Swaps in a minibinder against a universal stress protein

The target was the universal stress protein from Solidesulfovibrio aerotolerans.

Target sequence: MRILVALDQSPFAVTVLEKAIALAKTQGATLSIMTVAEDFFDLGDYLDVVSVTDKIFAATKADAQKYGDLAKASGIDAEVVVEQGVSPADLIIAHAENKAIDMIVMGHQGKKGLSKYLIGSVAARVVSHAPCSVLVIR

Starting binder: MSSLINLMKKGKIKAVIVDDDEIDDDEDPDKYKARHNATLMDEDGNETEAKVYITKDGELLVE

Co-folded model of the target and the binder:
């Protein structure tokens, strides 16, 4: 069984990761940790767009290393994948297809005013289009 | 109660949305570590409310 956990840079990502680690242990599954940096072009008012891109990617890479270390401390030697793009959902779906992932674990990405009771657009698209079952933590 | 992972593997459940907040319940605490509200979604998009339980061994059960 192959589990893919998709994480963003939110504080909730550690909770999602902990759930995925526990599940992988219980099921005797392999775990892949995928961190996805969304395209930052919504920040177009920033003085140095290249510097913002580099900072976001560096933070994403640092988070991916931290998540890998957390999994290893818990006894899971997880594969770590870092992606950046305009459509995090499509990157997650493509990876799940390419690696024959049996289950995706992810959090929701909050929308203004509705995040508690609705899943975010990334999670909704993954649920609709993934080649496998999806566990969403919200 | 059924194994949530087995239901997902069989294709009966496309997605499970689990609320992180634990349910305060008088169920036997020696059997279950945590209980959560959840929404189950089948391949047709039909949603059903359920409880997801985490056993002492870390298994996920659904009722």
């Amino acid at each position: 069984m192959r589990i893919l956990v998709a994480l963003d840079q939110s504080p909730f990502a550690v909770t999602v990761l902990e759930k995925a680690i526990a599940l992988a242990k219980t099921q005797g599954a392999t775990l892949s940790i995928m961190t996805v940096a969304e395209d930052f072009f919504d920040l177009g008012d920033y003085l140095d767009v290249v510097s913002v891109t580099d900072k976001i990617f560096a933070a994403t890479k640092a988070d991916a290393q931290k998540y890998g270390d957390l999994a290893k401390a818990s006894g899971i030697d997880a594969e770590v994948v870092v992606e950046q793009g305009v459509s995090p959902a499509d990157l997650i779906i493509a990876h799940a297809e390419n690696k024959a992932i049996d289950m995706i674990v992810m959090g929701h990405q909050g929308k203004k005013g509705l995040s508690k009771y609705l899943i975010g657009s990334v999670a909704a698209r993954v649920v609709s289009h993934a080649p496998c079952s999806v566990l969403v933590i919200r | 109660m059924s194994s949530l992972i087995n239901l997902m593997k069989k294709g009966k459940i496309k997605a499970v949305i689990v609320d992180d907040d634990e349910i305060d319940d008088d169920e036997d605490p020696d059997k279950y570590k945590a209980r959560h509200n959840a929404t189950l979604m089948d391949e047709d998009g039909n949603e059903t409310e359920a409880k997801v339980y985490i056993t002492k061994d870390g298994e996920l059960l659904v009722e």

No binding measurements enter these pages; every structure and every effect was computed.

Trial 1. Note re binder Lys9 to Leu and Lys14 to Phe: predicted to weaken affinity for the target greatly. Lys9, in the binder's first helix, had rested against target Met1. Lys14, in its first strand, had hydrogen bonded to the backbone of target Ala130 and Cys132 while pairing main chain to main chain with Val134. The variant could not be placed reliably on the target. A phenyl ring cannot donate hydrogen bonds as a lysine amine does, which may have mattered, but the swaps were not separated. The starting design remained the running best.

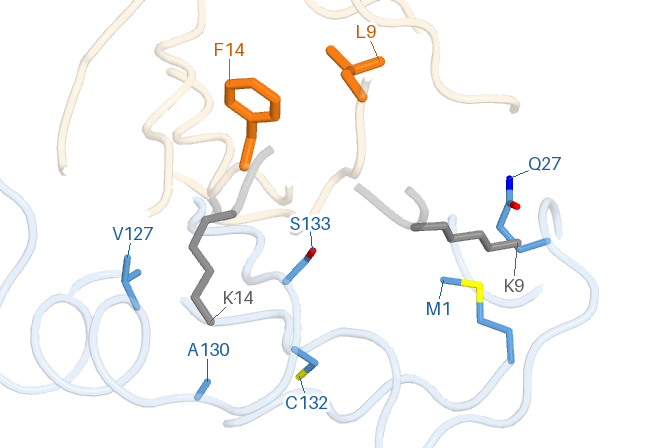
Binder Lys14 to Phe and Lys9 to Leu, overlaid on the earlier pose, with old side chains gray, new ones orange and target residues, including Met1, Ala130 and Cys132, blue. In every panel, a dashed line is a polar contact in that particular model; the text follows the consensus of the predictions, so the two can differ.

Trial 2. Effect on affinity, binder Lys9 to Arg: little or none expected. Arginine lay against target Met1 just as lysine had. Both are long, flexible and positively charged, so the exchange probably presented much the same surface to the target. The swap was not kept.

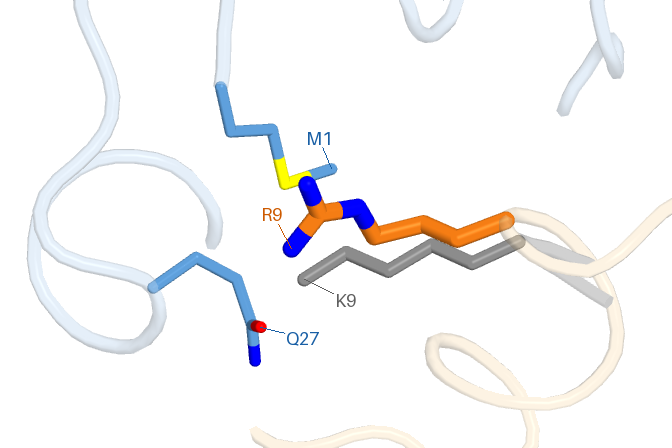
Binder Lys9 to Arg, with target Met1 and Gln27.

Trial 3. Flagging binder Ile13 to Thr and Val16 to Glu: probably far looser than the running best. Ile13, in the loop before the first strand, had made a backbone hydrogen bond to target Ser133. Val16 had paired its backbone with target Val134 and Val136 and set its side chain against Leu135. No dependable pose emerged for the variant. A carboxylate beside that leucine could have been costly to shield from water, although the loop swap may have contributed too. Both were dropped.

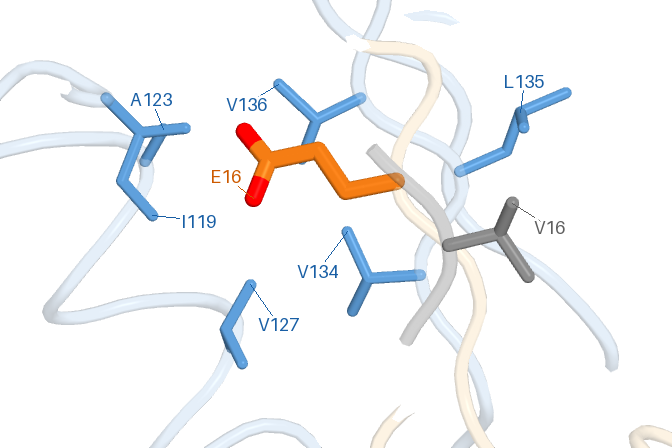
Binder Val16 to Glu, superimposed on the earlier pose, with target Val134, Leu135 and Val136.

Trial 4. Note re binder Val18 to Ile and Asp21 to Glu: predicted to improve affinity for the target. Ile18, in the first strand, kept the backbone hydrogen bonds to target Val136 and Arg138 and added a side-chain contact with Leu135. In the following loop, Asp21 had formed a salt bridge with target Lys116, whereas Glu21 found no lasting partner. Isoleucine keeps valine's strand-friendly branching while reaching one carbon farther, so the added nonpolar contact was a plausible source of the gain, though neither swap was tried alone. The variant became the running best, with both swaps carried forward.

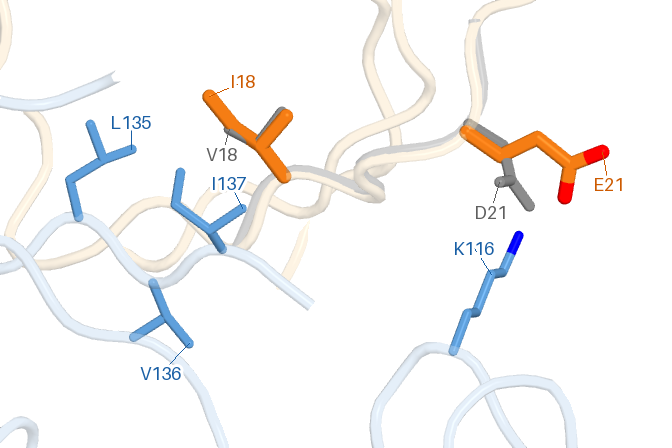
Binder Val18 to Ile and Asp21 to Glu, with target Lys116, Leu135, Val136 and Ile137.

Trial 5. Effect on affinity, binder Lys9 to Ala and Ile18 to Thr: predicted to be strongly detrimental. In the running best, Lys9 touched target Met1 and hydrogen bonded to Gln27, and Ile18 leaned on Leu135. The variant's position on the target was uncertain. Alanine could not have supplied the side-chain hydrogen bond, and threonine offered less nonpolar surface to the leucine. Either loss might have counted, and neither swap was retained.

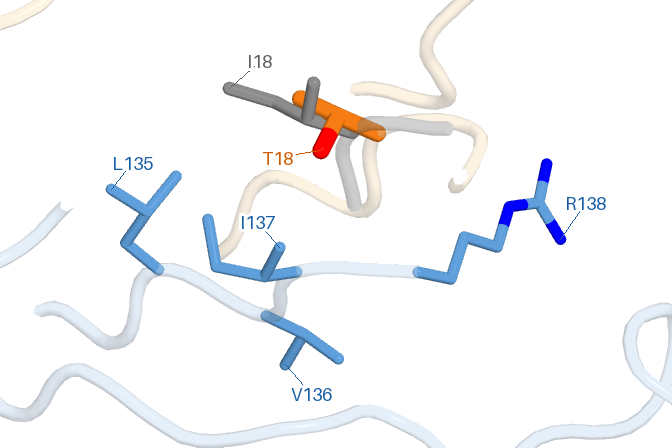
Binder Ile18 to Thr, beside target Leu135, Val136, Ile137 and Arg138.

Trial 6. Flagging binder Ala15 to Gly and Glu21 to Met: probably much looser than the running best. The methyl group of Ala15, in the first strand, had sat against Val127 on a target helix; glycine only grazed Val127 and Val134. Met21 had no stable contact with the target, like the glutamate before it, and binder Lys9 lost its hydrogen bond to target Gln27. Glycine removes a side chain and makes a strand more flexible, so position 15 was the likelier cause, though it was not isolated. The running best stood.

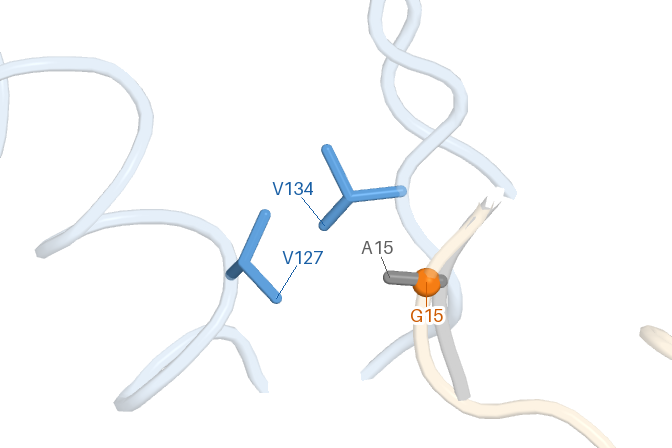
Binder Ala15 to Gly, with target Val127 and Val134.

Trial 7. Note re binder Lys14 to Asn and His36 to Glu: expected to weaken affinity for the target sharply. Lys14 had reached the backbone of target Ala130 and Cys132, while His36, in the second strand, had only brushed target Lys19. The modelled complex was too uncertain to yield new contacts. Asparagine can donate hydrogen bonds but is shorter and uncharged, and it may have fallen short of that target loop. Any benefit from an acid near target Lys19 was not apparent. Both swaps were discarded.

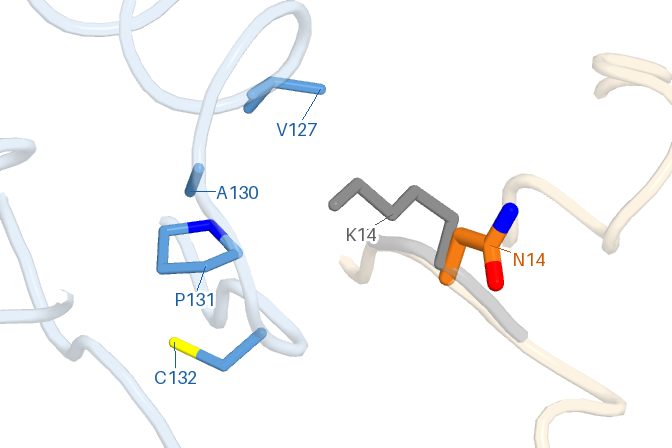
Binder Lys14 to Asn, with target Val127, Ala130, Pro131 and Cys132.

Trial 8. Effect on affinity, binder Val16 to Thr: predicted to be beneficial. Threonine preserved the backbone pairing with target Val134 and Val136 and the contact with Leu135. Elsewhere, the hydrogen bonds from binder Lys9 to target Gln27 and from binder Ile13 to target Ser133 disappeared, so the contacts did not explain the gain. Threonine has nearly valine's shape and also suits strands, which probably let it fit where the longer, charged glutamate of trial 3 may not have. Thr16 was carried into the new running best.

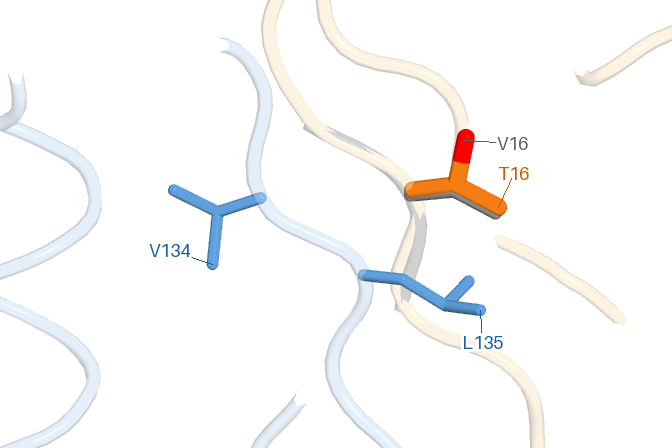
Binder Val16 to Thr, with target Val134 and Leu135.

Trial 9. Flagging binder Ile5 to Asn: probably far looser than the running best. From the first helix, Ile5 had nestled against target Leu23, Gln27 and Met103. Asparagine retained only Gln27. Binder Lys9 also came away from target Met1, and binder Met41 from target Val127. Since this swap was made alone, the loss belonged to position 5, and the likely reason was that a small polar amide could not cover the leucine and methionine as isoleucine had. Ile5 stayed.

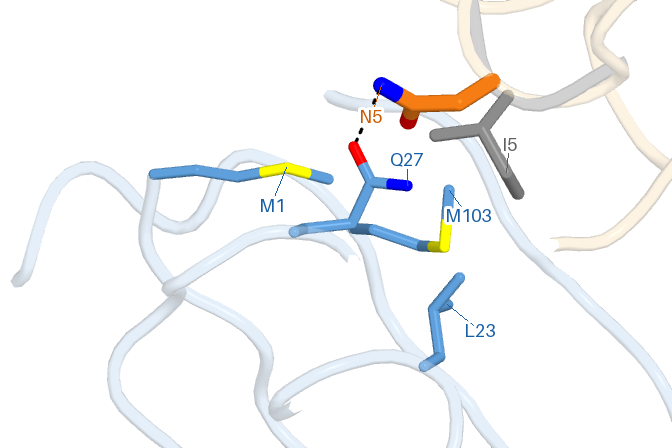
Binder Ile5 to Asn, among target Met1, Leu23, Gln27 and Met103.

Trial 10. Note re binder Ile17 to Lys: predicted to weaken affinity for the target severely. Ile17, midway along the first strand, had fitted against target Ile119, Val136 and Arg138. With lysine there, no credible pose was found. The swap would have brought a positive charge to a largely nonpolar patch with an arginine at its edge, and it also removed a branched residue that favors strand geometry. Either could account for the result of this lone swap, which was rejected.

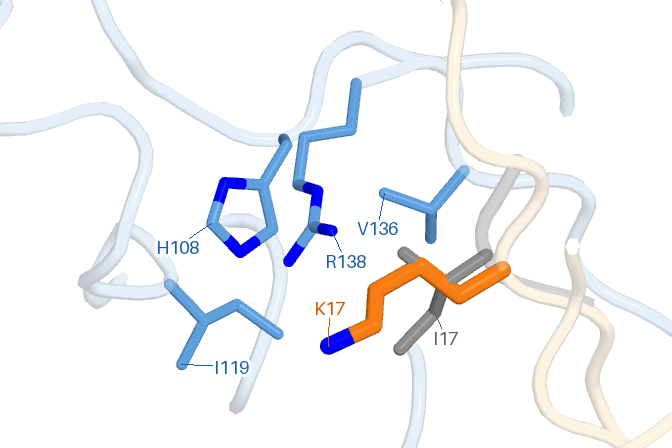
Binder Ile17 to Lys, with target His108, Ile119, Val136 and Arg138.

Trial 11. Effect on affinity, binder Lys14 to Glu and Ile17 to Ala: expected to be heavily detrimental. In this running best, Lys14 hydrogen bonded to the backbone of target Val127 and Ser128 and still paired with Val134. The variant had no well-defined placement. Glutamate cannot donate hydrogen bonds to backbone carbonyls, and alanine would have left much of the surface of target Ile119 and Val136 uncovered. Each swap offered a possible explanation, and neither was kept.

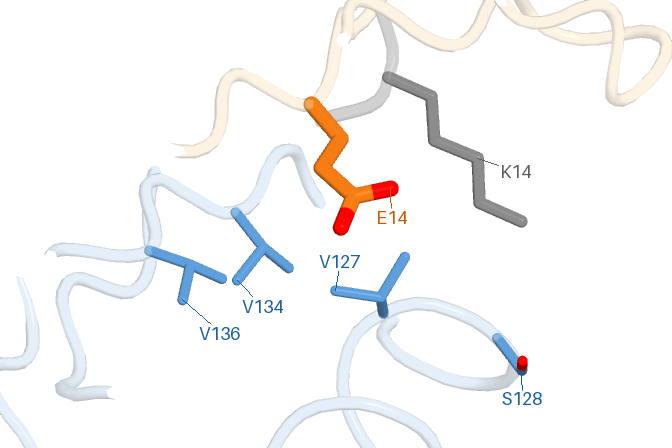
Binder Lys14 to Glu, laid over the earlier pose, with target Val127, Ser128, Val134 and Val136.

Trial 12. Flagging binder Lys9 to Thr and Ile18 to Gln: probably much looser than the running best. Lys9 had contacted target Met1, and Ile18 had covered Leu135 while pairing with Val136 and Arg138. The prediction did not settle on a trustworthy arrangement. As in trial 5, a polar residue at 18 came with a shorter one at 9. Poorer cover for target Leu135 fitted both results, but so did a loss of reach from the helix. The running best was unchanged.

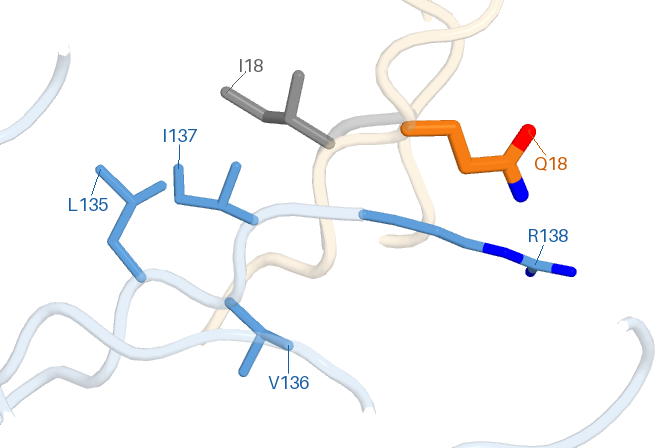
Binder Ile18 to Gln, beside target Leu135, Val136, Ile137 and Arg138.

Trial 13. Note re binder Lys14 to Glu and Thr39 to Ile: predicted to weaken affinity for the target greatly. Thr39, in the second strand, had made only glancing contact with target Arg138, whereas Lys14 had bonded to the backbone of Val127 and Ser128. Again the binder could not be positioned with confidence. Glu14 had now fared poorly with different partner swaps, strengthening the suspicion that the charge reversal was unfavorable without clearing Ile39. Both swaps were set aside.

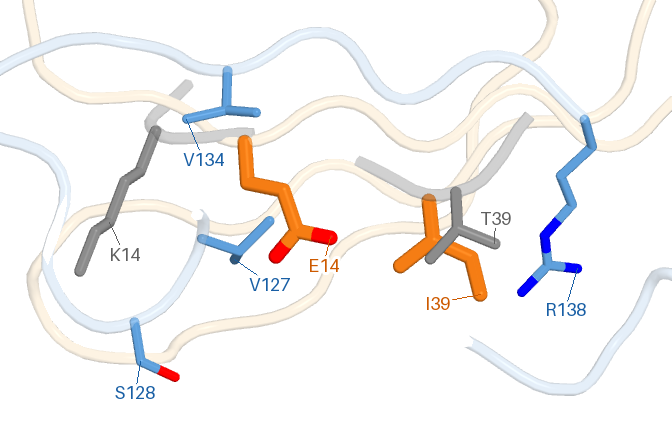
Binder Lys14 to Glu and Thr39 to Ile, with target Val127, Ser128, Val134 and Arg138.

Trial 14. Effect on affinity, binder Met8 to Phe and Ala15 to Lys: predicted to be very detrimental. Met8, in the first helix, had lain across target Met103, Ser133, Val134 and Leu135, and Ala15 had met Val127. No reliable complex was obtained. A rigid ring may have fitted poorly where flexible methionine could adapt, and a long, charged lysine may have crowded the valine. The two effects could not be told apart, and neither swap went forward.

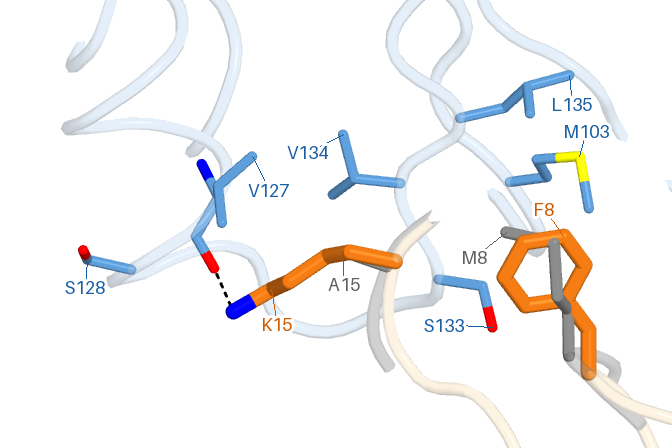
Binder Met8 to Phe and Ala15 to Lys, with target Met103, Val127, Ser133, Val134 and Leu135.

Trial 15. Flagging binder Ala15 to Gly and Glu59 to Met: probably far looser than the running best. Glu59, in the fourth strand, had only skimmed target Thr26 and Gln27, while Ala15 had supplied the contact with Val127. The variant's pose was unresolved. Together with trials 6 and 14, this suggested that position 15 needed a side chain, but a small one, although every swap there had a companion. The running best held.

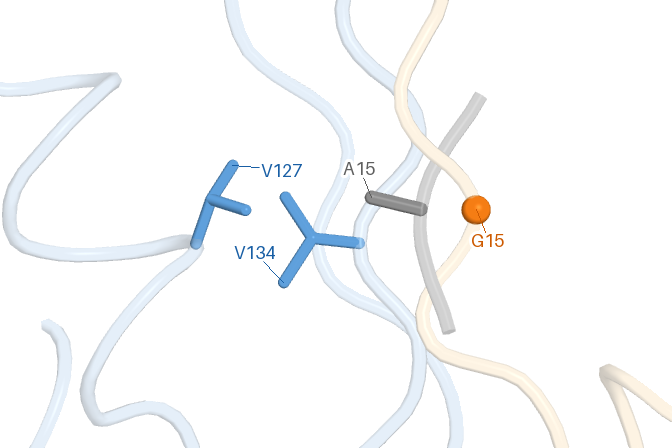
Binder Ala15 to Gly, next to target Val127 and Val134.

Trial 16. Note re binder Lys14 to Gly and Asp19 to Glu: expected to weaken affinity for the target by a wide margin. Gly14 kept the backbone pairing with target Val134 but lost the hydrogen bonds to Val127 and Ser128. Glu19, at the end of the first strand, maintained both the packing and the salt bridge that aspartate had made with target Arg138. The visible loss was therefore at position 14, hinting that its side chain mattered beyond the main-chain pairing. Neither swap was adopted.

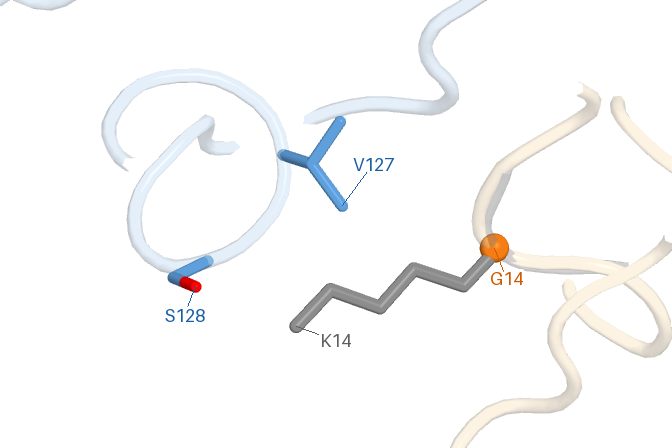
Binder Lys14 to Gly, with target Val127 and Ser128.

Trial 17. Effect on affinity, binder Lys14 to Ser and Ile18 to Asp: predicted to be strongly detrimental. The binder shifted on the target. Ser14 touched target Val134 and hydrogen bonded to its backbone, in place of the lysine's bonds. Asp18 formed a salt bridge with target Arg138 but gave up Leu135 and the backbone pairing with Val136 and Arg138. Binder Lys12 and Ile13 gained contacts with the target loop from Ala130 to Ser133, while binder Ala15 lost target Val127 and Thr16 lost Val134 and Leu135. The new contacts apparently could not make up for the disrupted strand pairing, and the variant was dropped.

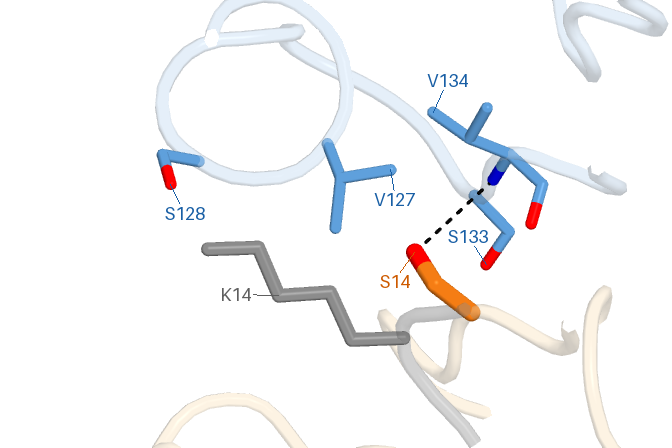
Binder Lys14 to Ser, with target Val127, Ser128, Ser133 and Val134.

Trial 18. Flagging binder Lys9 to Gln and Glu22 to Arg: probably tighter than the running best. Gln9 stayed against target Met1, and binder Ile5 picked up a contact with that methionine too. Loop position 22 had no persistent target contact before or after. Glutamine may have let the helix settle closer to Met1, but the contacts explained little, and the charge reversal at 22 could have acted indirectly. Both swaps were carried into the new running best.

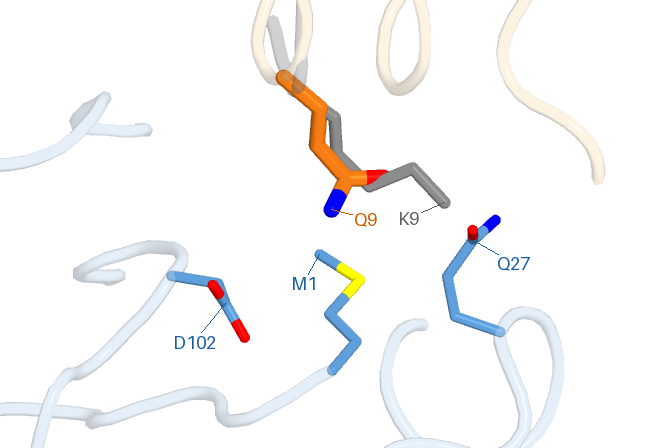
Binder Lys9 to Gln, with target Met1, Gln27 and Asp102.

Trial 19. Note re binder His36 to Tyr: predicted to weaken affinity for the target substantially. His36 had held no steady contact with the target, and tyrosine made only a faint one with target Lys19. So small a change in contacts did not account for so large an effect. The bigger ring may have disturbed the binder's own fold around the second strand, but that was conjecture. His36 stayed.

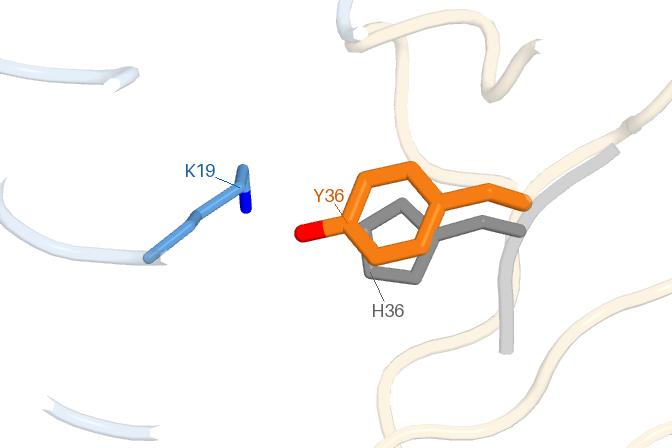
Binder His36 to Tyr, with target Lys19.

The best design overall came from trial 18 and carried Lys9 to Gln, Val16 to Thr, Val18 to Ile, Asp21 to Glu and Glu22 to Arg. It was predicted to bind far better than the starting design, with a confidently modelled interface.

Final binder: MSSLINLMQKGKIKATIIDDERIDDDEDPDKYKARHNATLMDEDGNETEAKVYITKDGELLVE

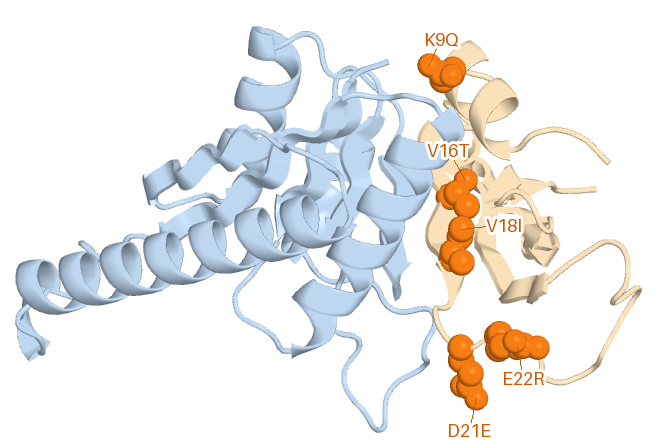
The whole final complex, with the target pale blue, the binder pale orange and the side chains that differ from the start as orange spheres.

The predictions favored a binder strand paired with the target's strand, through the backbones of binder positions 14, 16, 18 and 20 and target Val134, Val136 and Arg138. Along it they favored lysine at 14 to reach the target backbone between Val127 and Cys132, small alanine at 15 against Val127, compact, branched threonine at 16 and isoleucine at 18 against Leu135, and isoleucine at 17 against Ile119 and Val136. Binder Asp19 and Asp20 supplied salt bridges to target Arg138 and Lys19 respectively, with Asp20 also touching Phe12, though neither was tested alone. On the binder's helix, the preference was for nonpolar Ile5 against target Leu23 and Met103, flexible Met8 against Met103 and Leu135, and a long polar residue at 9 beside Met1.

The clearest swaps to avoid, each predicted to be very costly alone, were asparagine at 5, lysine at 17 and tyrosine at 36. With less certainty, because they came in pairs, the predictions also disfavored replacing Lys14, glycine or lysine at 15, glutamate at 16, alanine at 17, polar residues at 18 and phenylalanine at 8.